Engineer: The starting design is an 80-residue minibinder against a UVR domain-containing protein from Acidobacteriota.

Target: MRQGGSKEPSIQLAGGPSAEQAAQQRNAINQLLGVSDQNLKRAADMQLSAAQQDTVSQTRQFMEQSKAAMAAGDFERARTFAWKAQLLSEDLAKPEK

Starting design: SAEEERLARLEGEDTPKEALMVIRAYIRKIRRKKAEGASPAEIRELKFQLGMLAYFADKAGNLTPEARRLVEEAERELSS

How does it sit?

Analyst: All structures and outcomes here are computed, not measured. The binder lays its second helix across a helical face of the target. Its Met21, Val22, Ala25 and Tyr26 cover a largely hydrophobic patch that includes the target's Phe62, Trp83 and Leu87. Around this patch, salt bridges reach the target's Asp54, Arg77, Lys84 and Asp91.

Engineer: The first trial puts tyrosine in place of the binder's Arg28, which forms a salt bridge with the target's Asp91. What happens?

Analyst: It is predicted to destabilize the complex greatly. Tyrosine only grazes the target's Asp91 and Lys94. A rigid, uncharged ring probably cannot adapt to this polar edge as a long, flexible side chain can.

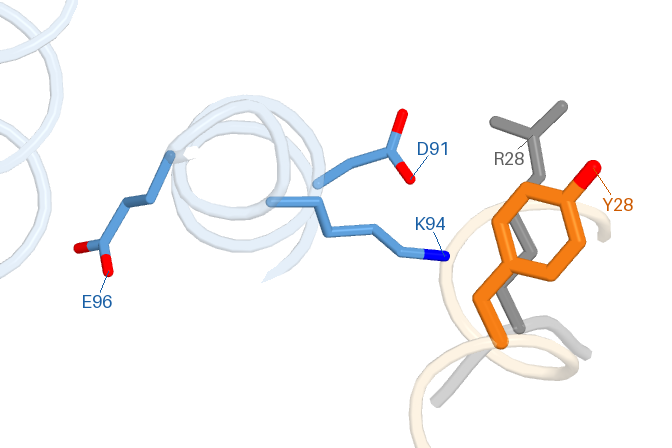
Tyrosine in place of Arg28, near the target's Asp91 and Lys94, with the old side chain gray, the new one orange and target residues blue. Only one of the repeated predictions is pictured each time, with dashes for its possible hydrogen bonds; the text goes by what most predictions agree on, which may be fewer bonds.

Engineer: What about aspartate in place of Glu18, with glutamine in place of Ala25? Glu18 hydrogen-bonds to the target's Gln58, and Ala25 rests on its Leu87.

Analyst: The pair is predicted to destabilize the complex severely. No reliable pose emerges. Glutamine may crowd the space alanine fits, and aspartate has less reach than glutamate, but their effects cannot be separated.

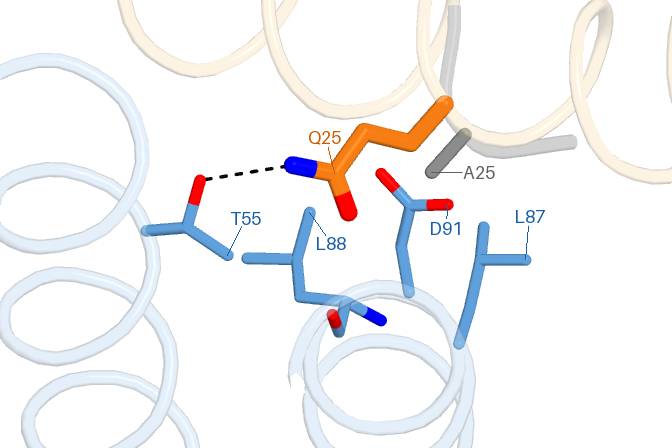
Glutamine in place of Ala25, with the target's Leu87, Leu88 and Asp91.

Engineer: Suppose methionine goes in place of both Leu10, which lies against the target's Arg77 and Thr80, and Arg28, the partner of its Asp91.

Analyst: Predicted stability is about the same, so the starting design stays. Met10 keeps leucine's contacts, Met28 leans on the target's Asp91, and the binder's Ala25 gains contact with the target's Leu88. Packing may make up for the missing salt bridge.

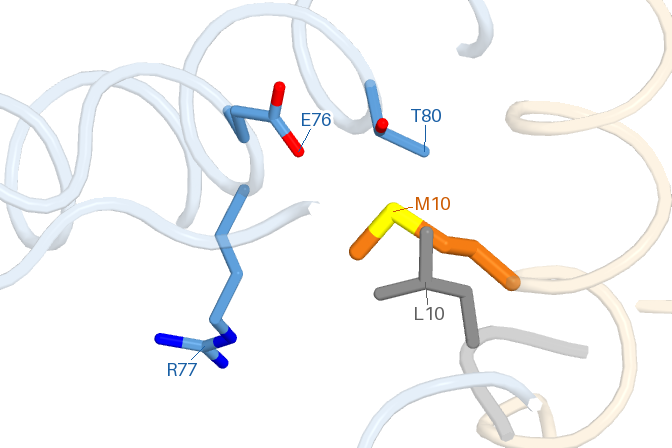
Methionine in place of Leu10 beside the target's Glu76, Arg77 and Thr80, with the old binder laid onto the new pose.

Engineer: The binder's Arg32 also pairs with the target's Asp91, and it touches the target's Lys94. How does lysine do in its place?

Analyst: The prediction hardly moves. Lys32 makes no lasting contact, while the binder's Glu13 settles against the target's Arg77 and Phe81. This outer salt bridge seems dispensable.

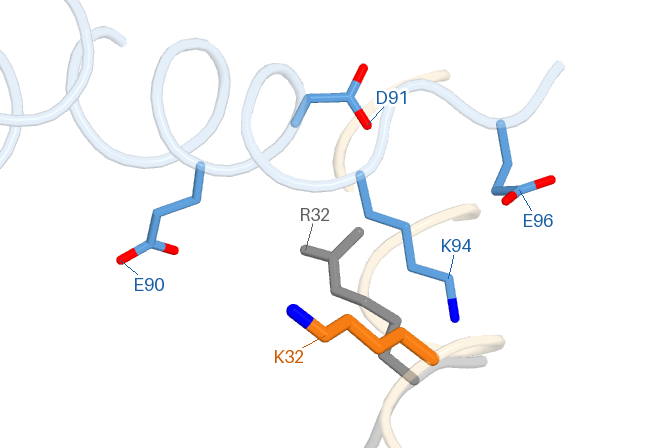
Lysine in place of Arg32, with the target's Glu90, Asp91 and Lys94.

Engineer: And isoleucine in place of Tyr26, which packs against the target's Trp83 and Leu87?

Analyst: That is predicted to leave stability essentially unchanged. Isoleucine reaches the same residues, suggesting that hydrophobic cover matters more here than a ring or hydroxyl.

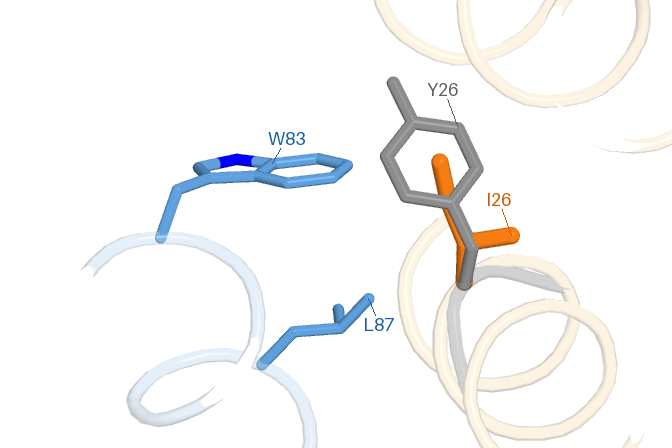
Isoleucine in place of Tyr26, beside the target's Trp83 and Leu87.

Engineer: Next is tyrosine in place of Leu10, with methionine in place of Glu13. Leu10 contacts the target's Arg77 and Thr80, and Glu13, in a loop, pairs with that arginine.

Analyst: Together they are predicted to destabilize the complex. The binder shifts, leaving Met13 against the target's Lys84 and Tyr10 just brushing it. That lysine gains hydrogen bonds to the binder's backbone but loses its salt bridge with the binder's Asp14, and the binder's Arg28 picks up the target's Glu96. The ring may fit poorly where leucine sat, though either replacement could be responsible.

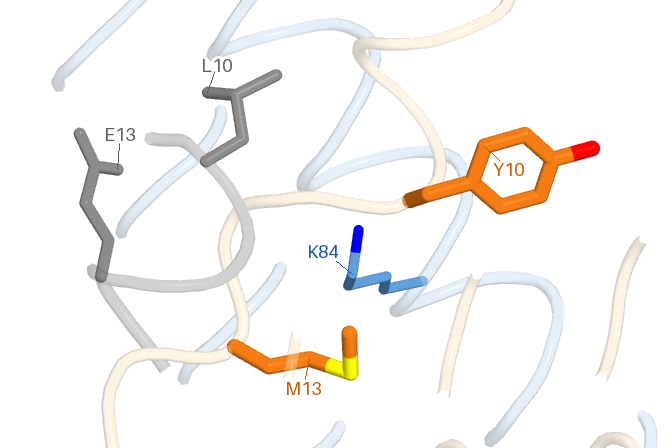
Tyrosine in place of Leu10 and methionine in place of Glu13 near the target's Lys84, with the old binder laid onto the new pose.

Engineer: What if serine goes in place of Glu13 and alanine in place of Glu18? The old residues bond with the target's Arg77 and Gln58, respectively.

Analyst: No real change in stability is predicted. Ser13 touches the target's Phe81, and Ala18 still meets its Gln58. Neither polar bond appears essential, which makes Gln25 the likelier cause of the earlier loss with Asp18.

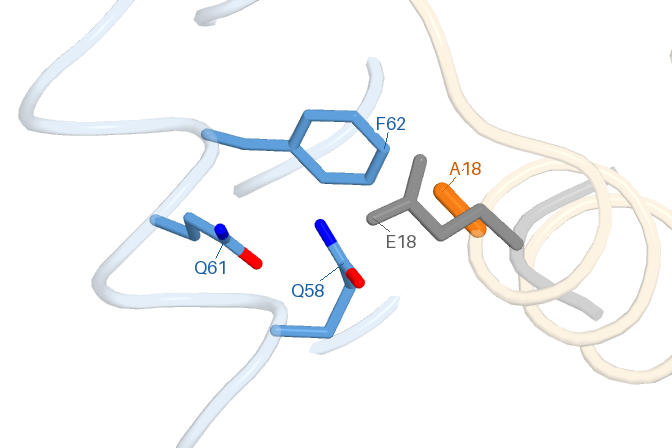
Alanine in place of Glu18, with the target's Gln58, Gln61 and Phe62.

Engineer: Consider methionine in place of Arg6, with aspartate in place of Val22. Arg6 lies against the target's Glu76, and Val22 against its Phe62 and Lys84.

Analyst: This trial is predicted to destabilize the complex sharply. The binder has no dependable pose. I suspect the aspartate, since burying a charge against phenylalanine costs it its surrounding water, but it is not tested alone.

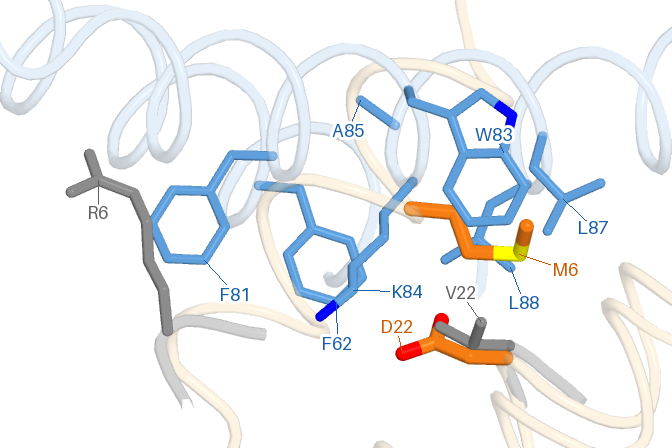
Aspartate in place of Val22 and methionine in place of Arg6, laid onto the earlier pose, with target residues including Phe62 and Lys84.

Engineer: How about alanine in place of Arg6 and threonine in place of Arg28, the residues that meet the target's Glu76 and Asp91?

Analyst: They are predicted to destabilize the complex by a wide margin. The pose moves, Ala6 has no stable contact, and Thr28 touches the target's Lys94 instead. Both side chains may be too short to reach the former partners.

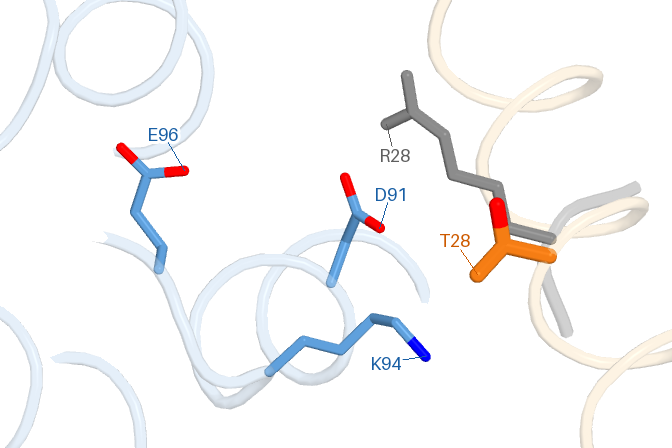
Threonine in place of Arg28, near the target's Asp91, Lys94 and Glu96.

Engineer: Now arginine goes in place of Glu45, on the binder's third helix, where there is no steady contact with the target.

Analyst: That is predicted to stabilize the complex, and it becomes the best design so far. Arg45 makes no steady contact either, and the binder's Leu10 loses touch with the target's Arg77. The contacts do not explain the gain.

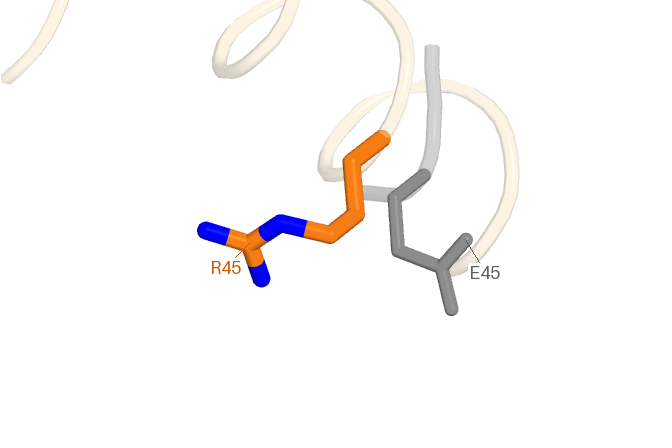
Arginine in place of Glu45, with no target residue close enough to be drawn.

Engineer: With Arg45 carried forward, what does lysine do in place of Arg28, the partner of the target's Asp91?

Analyst: It is predicted to destabilize the complex. Lysine keeps the salt bridge, and the binder's Leu10 regains the target's Arg77. However, the binder's Arg32 loses Asp91 and sits near the like charge of the target's Lys94. That rearrangement may contribute, and positive charge at position 28 appears to be no guarantee.

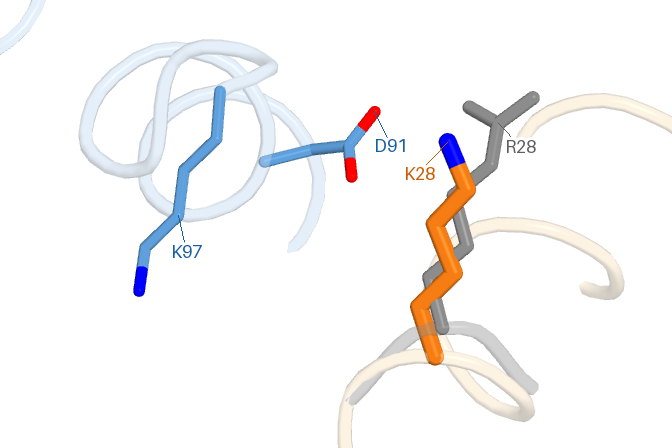
Lysine in place of Arg28, with the target's Asp91 and Lys97.

Engineer: Take lysine in place of Met21, with histidine in place of Ala25. Met21 spans the target's Asp54, Thr55 and Gln58, while Ala25 now touches its Leu87 and Asp91.

Analyst: The combination is predicted to destabilize the complex heavily. It yields no trustworthy pose. A partly buried charge at 21, a ring in alanine's small space, or both could be the cause.

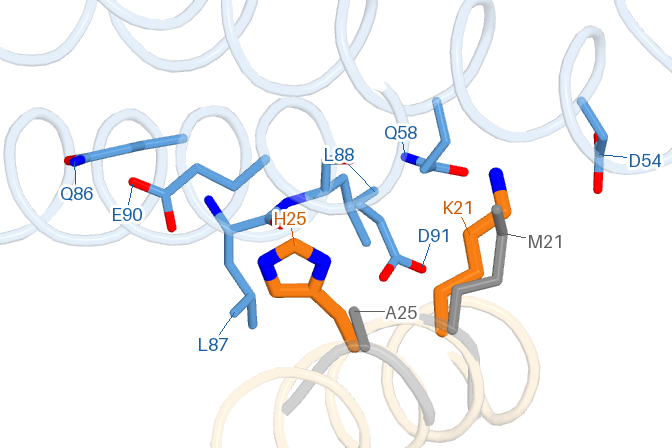
Lysine in place of Met21 and histidine in place of Ala25, laid onto the earlier pose, with target residues including Asp54, Gln58, Leu87 and Asp91.

Engineer: And arginine in place of Lys17, which pairs with the target's Asp54, plus lysine in place of Ala25, next to its Leu87 and Asp91?

Analyst: These too are predicted to destabilize the complex greatly. The binder's placement is uncertain. Arginine preserves the charge at 17, so the long, charged side chain at 25 is the stronger suspect.

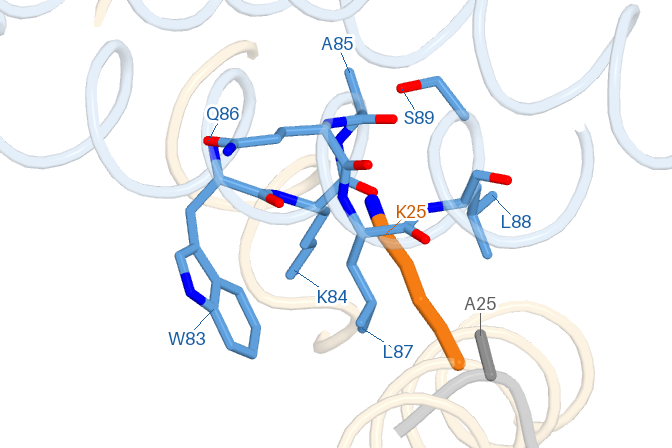
Lysine in place of Ala25, laid onto the earlier pose, with target residues including Lys84, Leu87 and Leu88.

Engineer: What does phenylalanine alone do in place of Ala25, against the target's Leu87 and Asp91?

Analyst: By itself it is predicted to destabilize the complex severely. The ring finds the target's Leu88, but the binder shifts, and its Lys17 and Met21 both lose the target's Asp54. Since even a hydrophobic replacement does this, size is the likely problem: alanine lets the helix lie close.

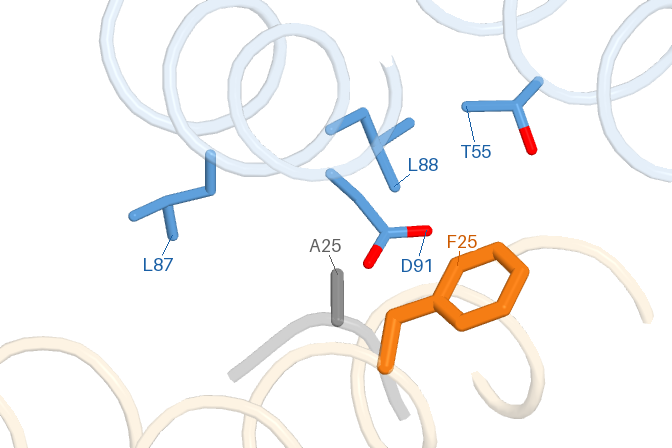
Phenylalanine in place of Ala25, with the target's Thr55, Leu87, Leu88 and Asp91.

Engineer: Another trial has arginine in place of Met21 and tyrosine in place of Ala25. The old residues cover the target's Asp54, Thr55, Gln58, Leu87 and Asp91.

Analyst: The pair is predicted to destabilize the complex markedly. No convincing pose appears. Crowding at 25 could account for that, so the trial says little about arginine at 21.

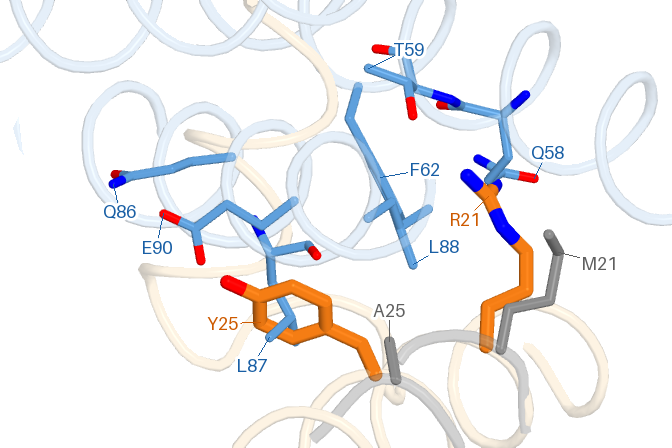
Arginine in place of Met21 and tyrosine in place of Ala25, laid onto the earlier pose, with target residues including Gln58, Phe62 and Leu87.

Engineer: What about tyrosine in place of Glu11, with glutamate in place of Leu46? Glu11 initially paired with the target's Lys84, but neither residue has a steady target contact in the best design so far.

Analyst: Together they are predicted to stabilize the complex, and both are carried forward with Arg45. Tyr11 packs against the target's Thr80, while Glu46 stays off the interface. The binder's Leu10 regains the target's Arg77, Met21 reaches its Leu88, and Lys29 forms a salt bridge with its Glu90. This broader contact may explain the gain, though neither replacement can be credited alone.

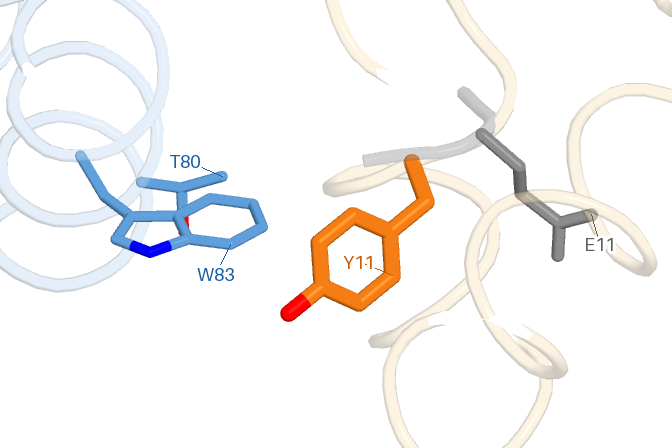
Tyrosine in place of Glu11, beside the target's Thr80 and Trp83.

Engineer: Next comes phenylalanine in place of Leu10, which now touches the target's Glu76, Arg77 and Thr80 and has a backbone hydrogen bond to its Lys84.

Analyst: The replacement is predicted to destabilize the complex. Phenylalanine keeps those contacts, but the binder's Tyr11, Met21 and Lys29 lose the target's Thr80, Leu88 and Glu90, respectively. The ring may subtly change how the binder sits, consistent with the earlier result involving Tyr10.

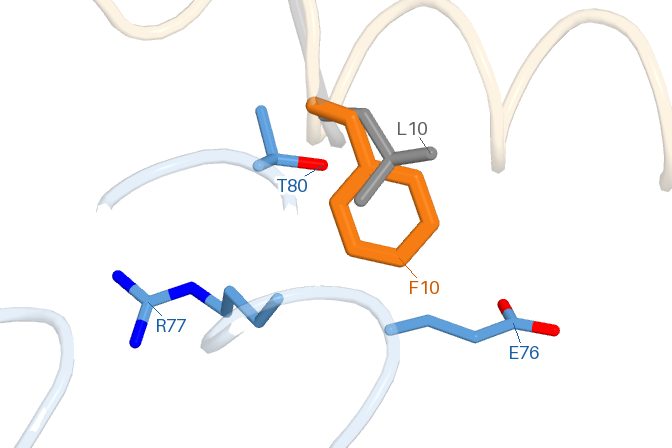
Phenylalanine in place of Leu10, with the target's Glu76, Arg77 and Thr80.

Engineer: How do arginine in place of Tyr11 and methionine in place of Tyr26 fare? The first tyrosine rests on the target's Thr80, the second on its Trp83 and Leu87.

Analyst: They are predicted to destabilize the complex. Arg11 touches the target's Thr80, Trp83 and Lys84, Met26 keeps tyrosine's partners, and the binder's Glu3 pairs with the target's Arg79. Yet Met21 loses the target's Leu88, Lys29 loses its Glu90, and the backbone bond to its Lys84 passes from Leu10 to Arg11. The losses along the second helix may outweigh the gains.

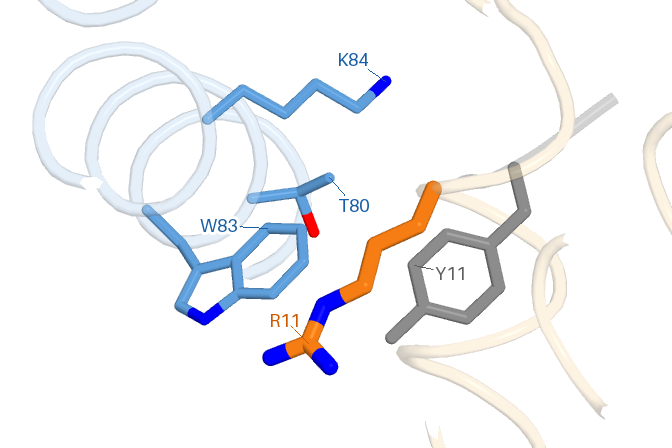
Arginine in place of Tyr11, near the target's Thr80, Trp83 and Lys84.

Engineer: And isoleucine in place of Arg6, with lysine in place of Arg28? These arginines now form salt bridges with the target's Glu76 and Asp91.

Analyst: Predicted stability stays about level, and neither replacement is kept. Each new side chain only skims the old partner. Lys28 was unfavorable earlier, so its effect seems to depend on the rest of the design. The contacts do not show why.

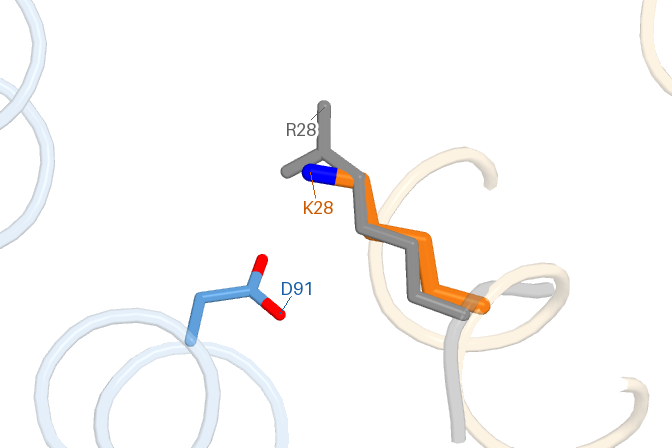
Lysine in place of Arg28, beside the target's Asp91.

Engineer: Which design is best overall?

Analyst: The one with tyrosine in place of Glu11, arginine in place of Glu45 and glutamate in place of Leu46. It is predicted to stabilize the complex greatly relative to the start, and its interface is modelled with confidence.

Final design: SAEEERLARLYGEDTPKEALMVIRAYIRKIRRKKAEGASPAEIRREKFQLGMLAYFADKAGNLTPEARRLVEEAERELSS

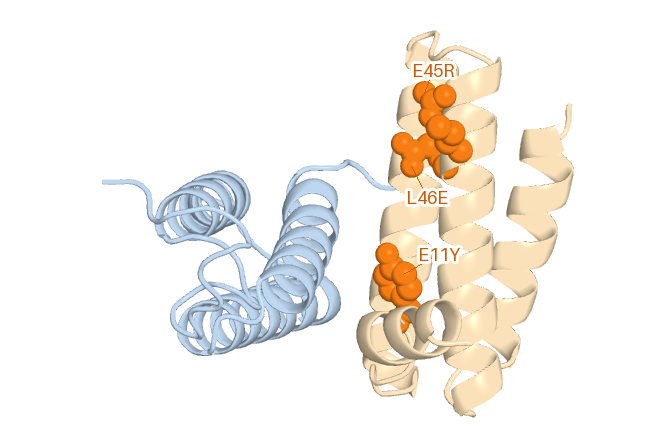
The final complex, with the target pale blue, the binder pale orange and side chains that differ from the start as orange spheres.

Engineer: So what does this target want from a binder?

Analyst: The predictions favor a closely seated second helix. That means alanine at binder position 25, against the target's Leu87 and Leu88, and hydrophobic cover for its Trp83 and Leu87 at 26, where tyrosine or isoleucine serves. Met21 and Val22 complete this core in the best design, though neither is varied alone. On the first helix, the predictions favor leucine or possibly methionine at 10, and Tyr11 on the target's Thr80, in combination with Glu46. Arg45 helps without a steady contact.

At the rim, the best design pairs Lys17, Arg28 and Lys29 with the target's Asp54, Asp91 and Glu90. Arginine is the safest choice at 28, although other long, flexible side chains sometimes do as well, and the polar bonds at 13, 18 and 32 look negotiable. The predictions argue most clearly against bulk at 25 and rings at 10 or 28, and more tentatively against charge at 21 or 22 and a short side chain at 28.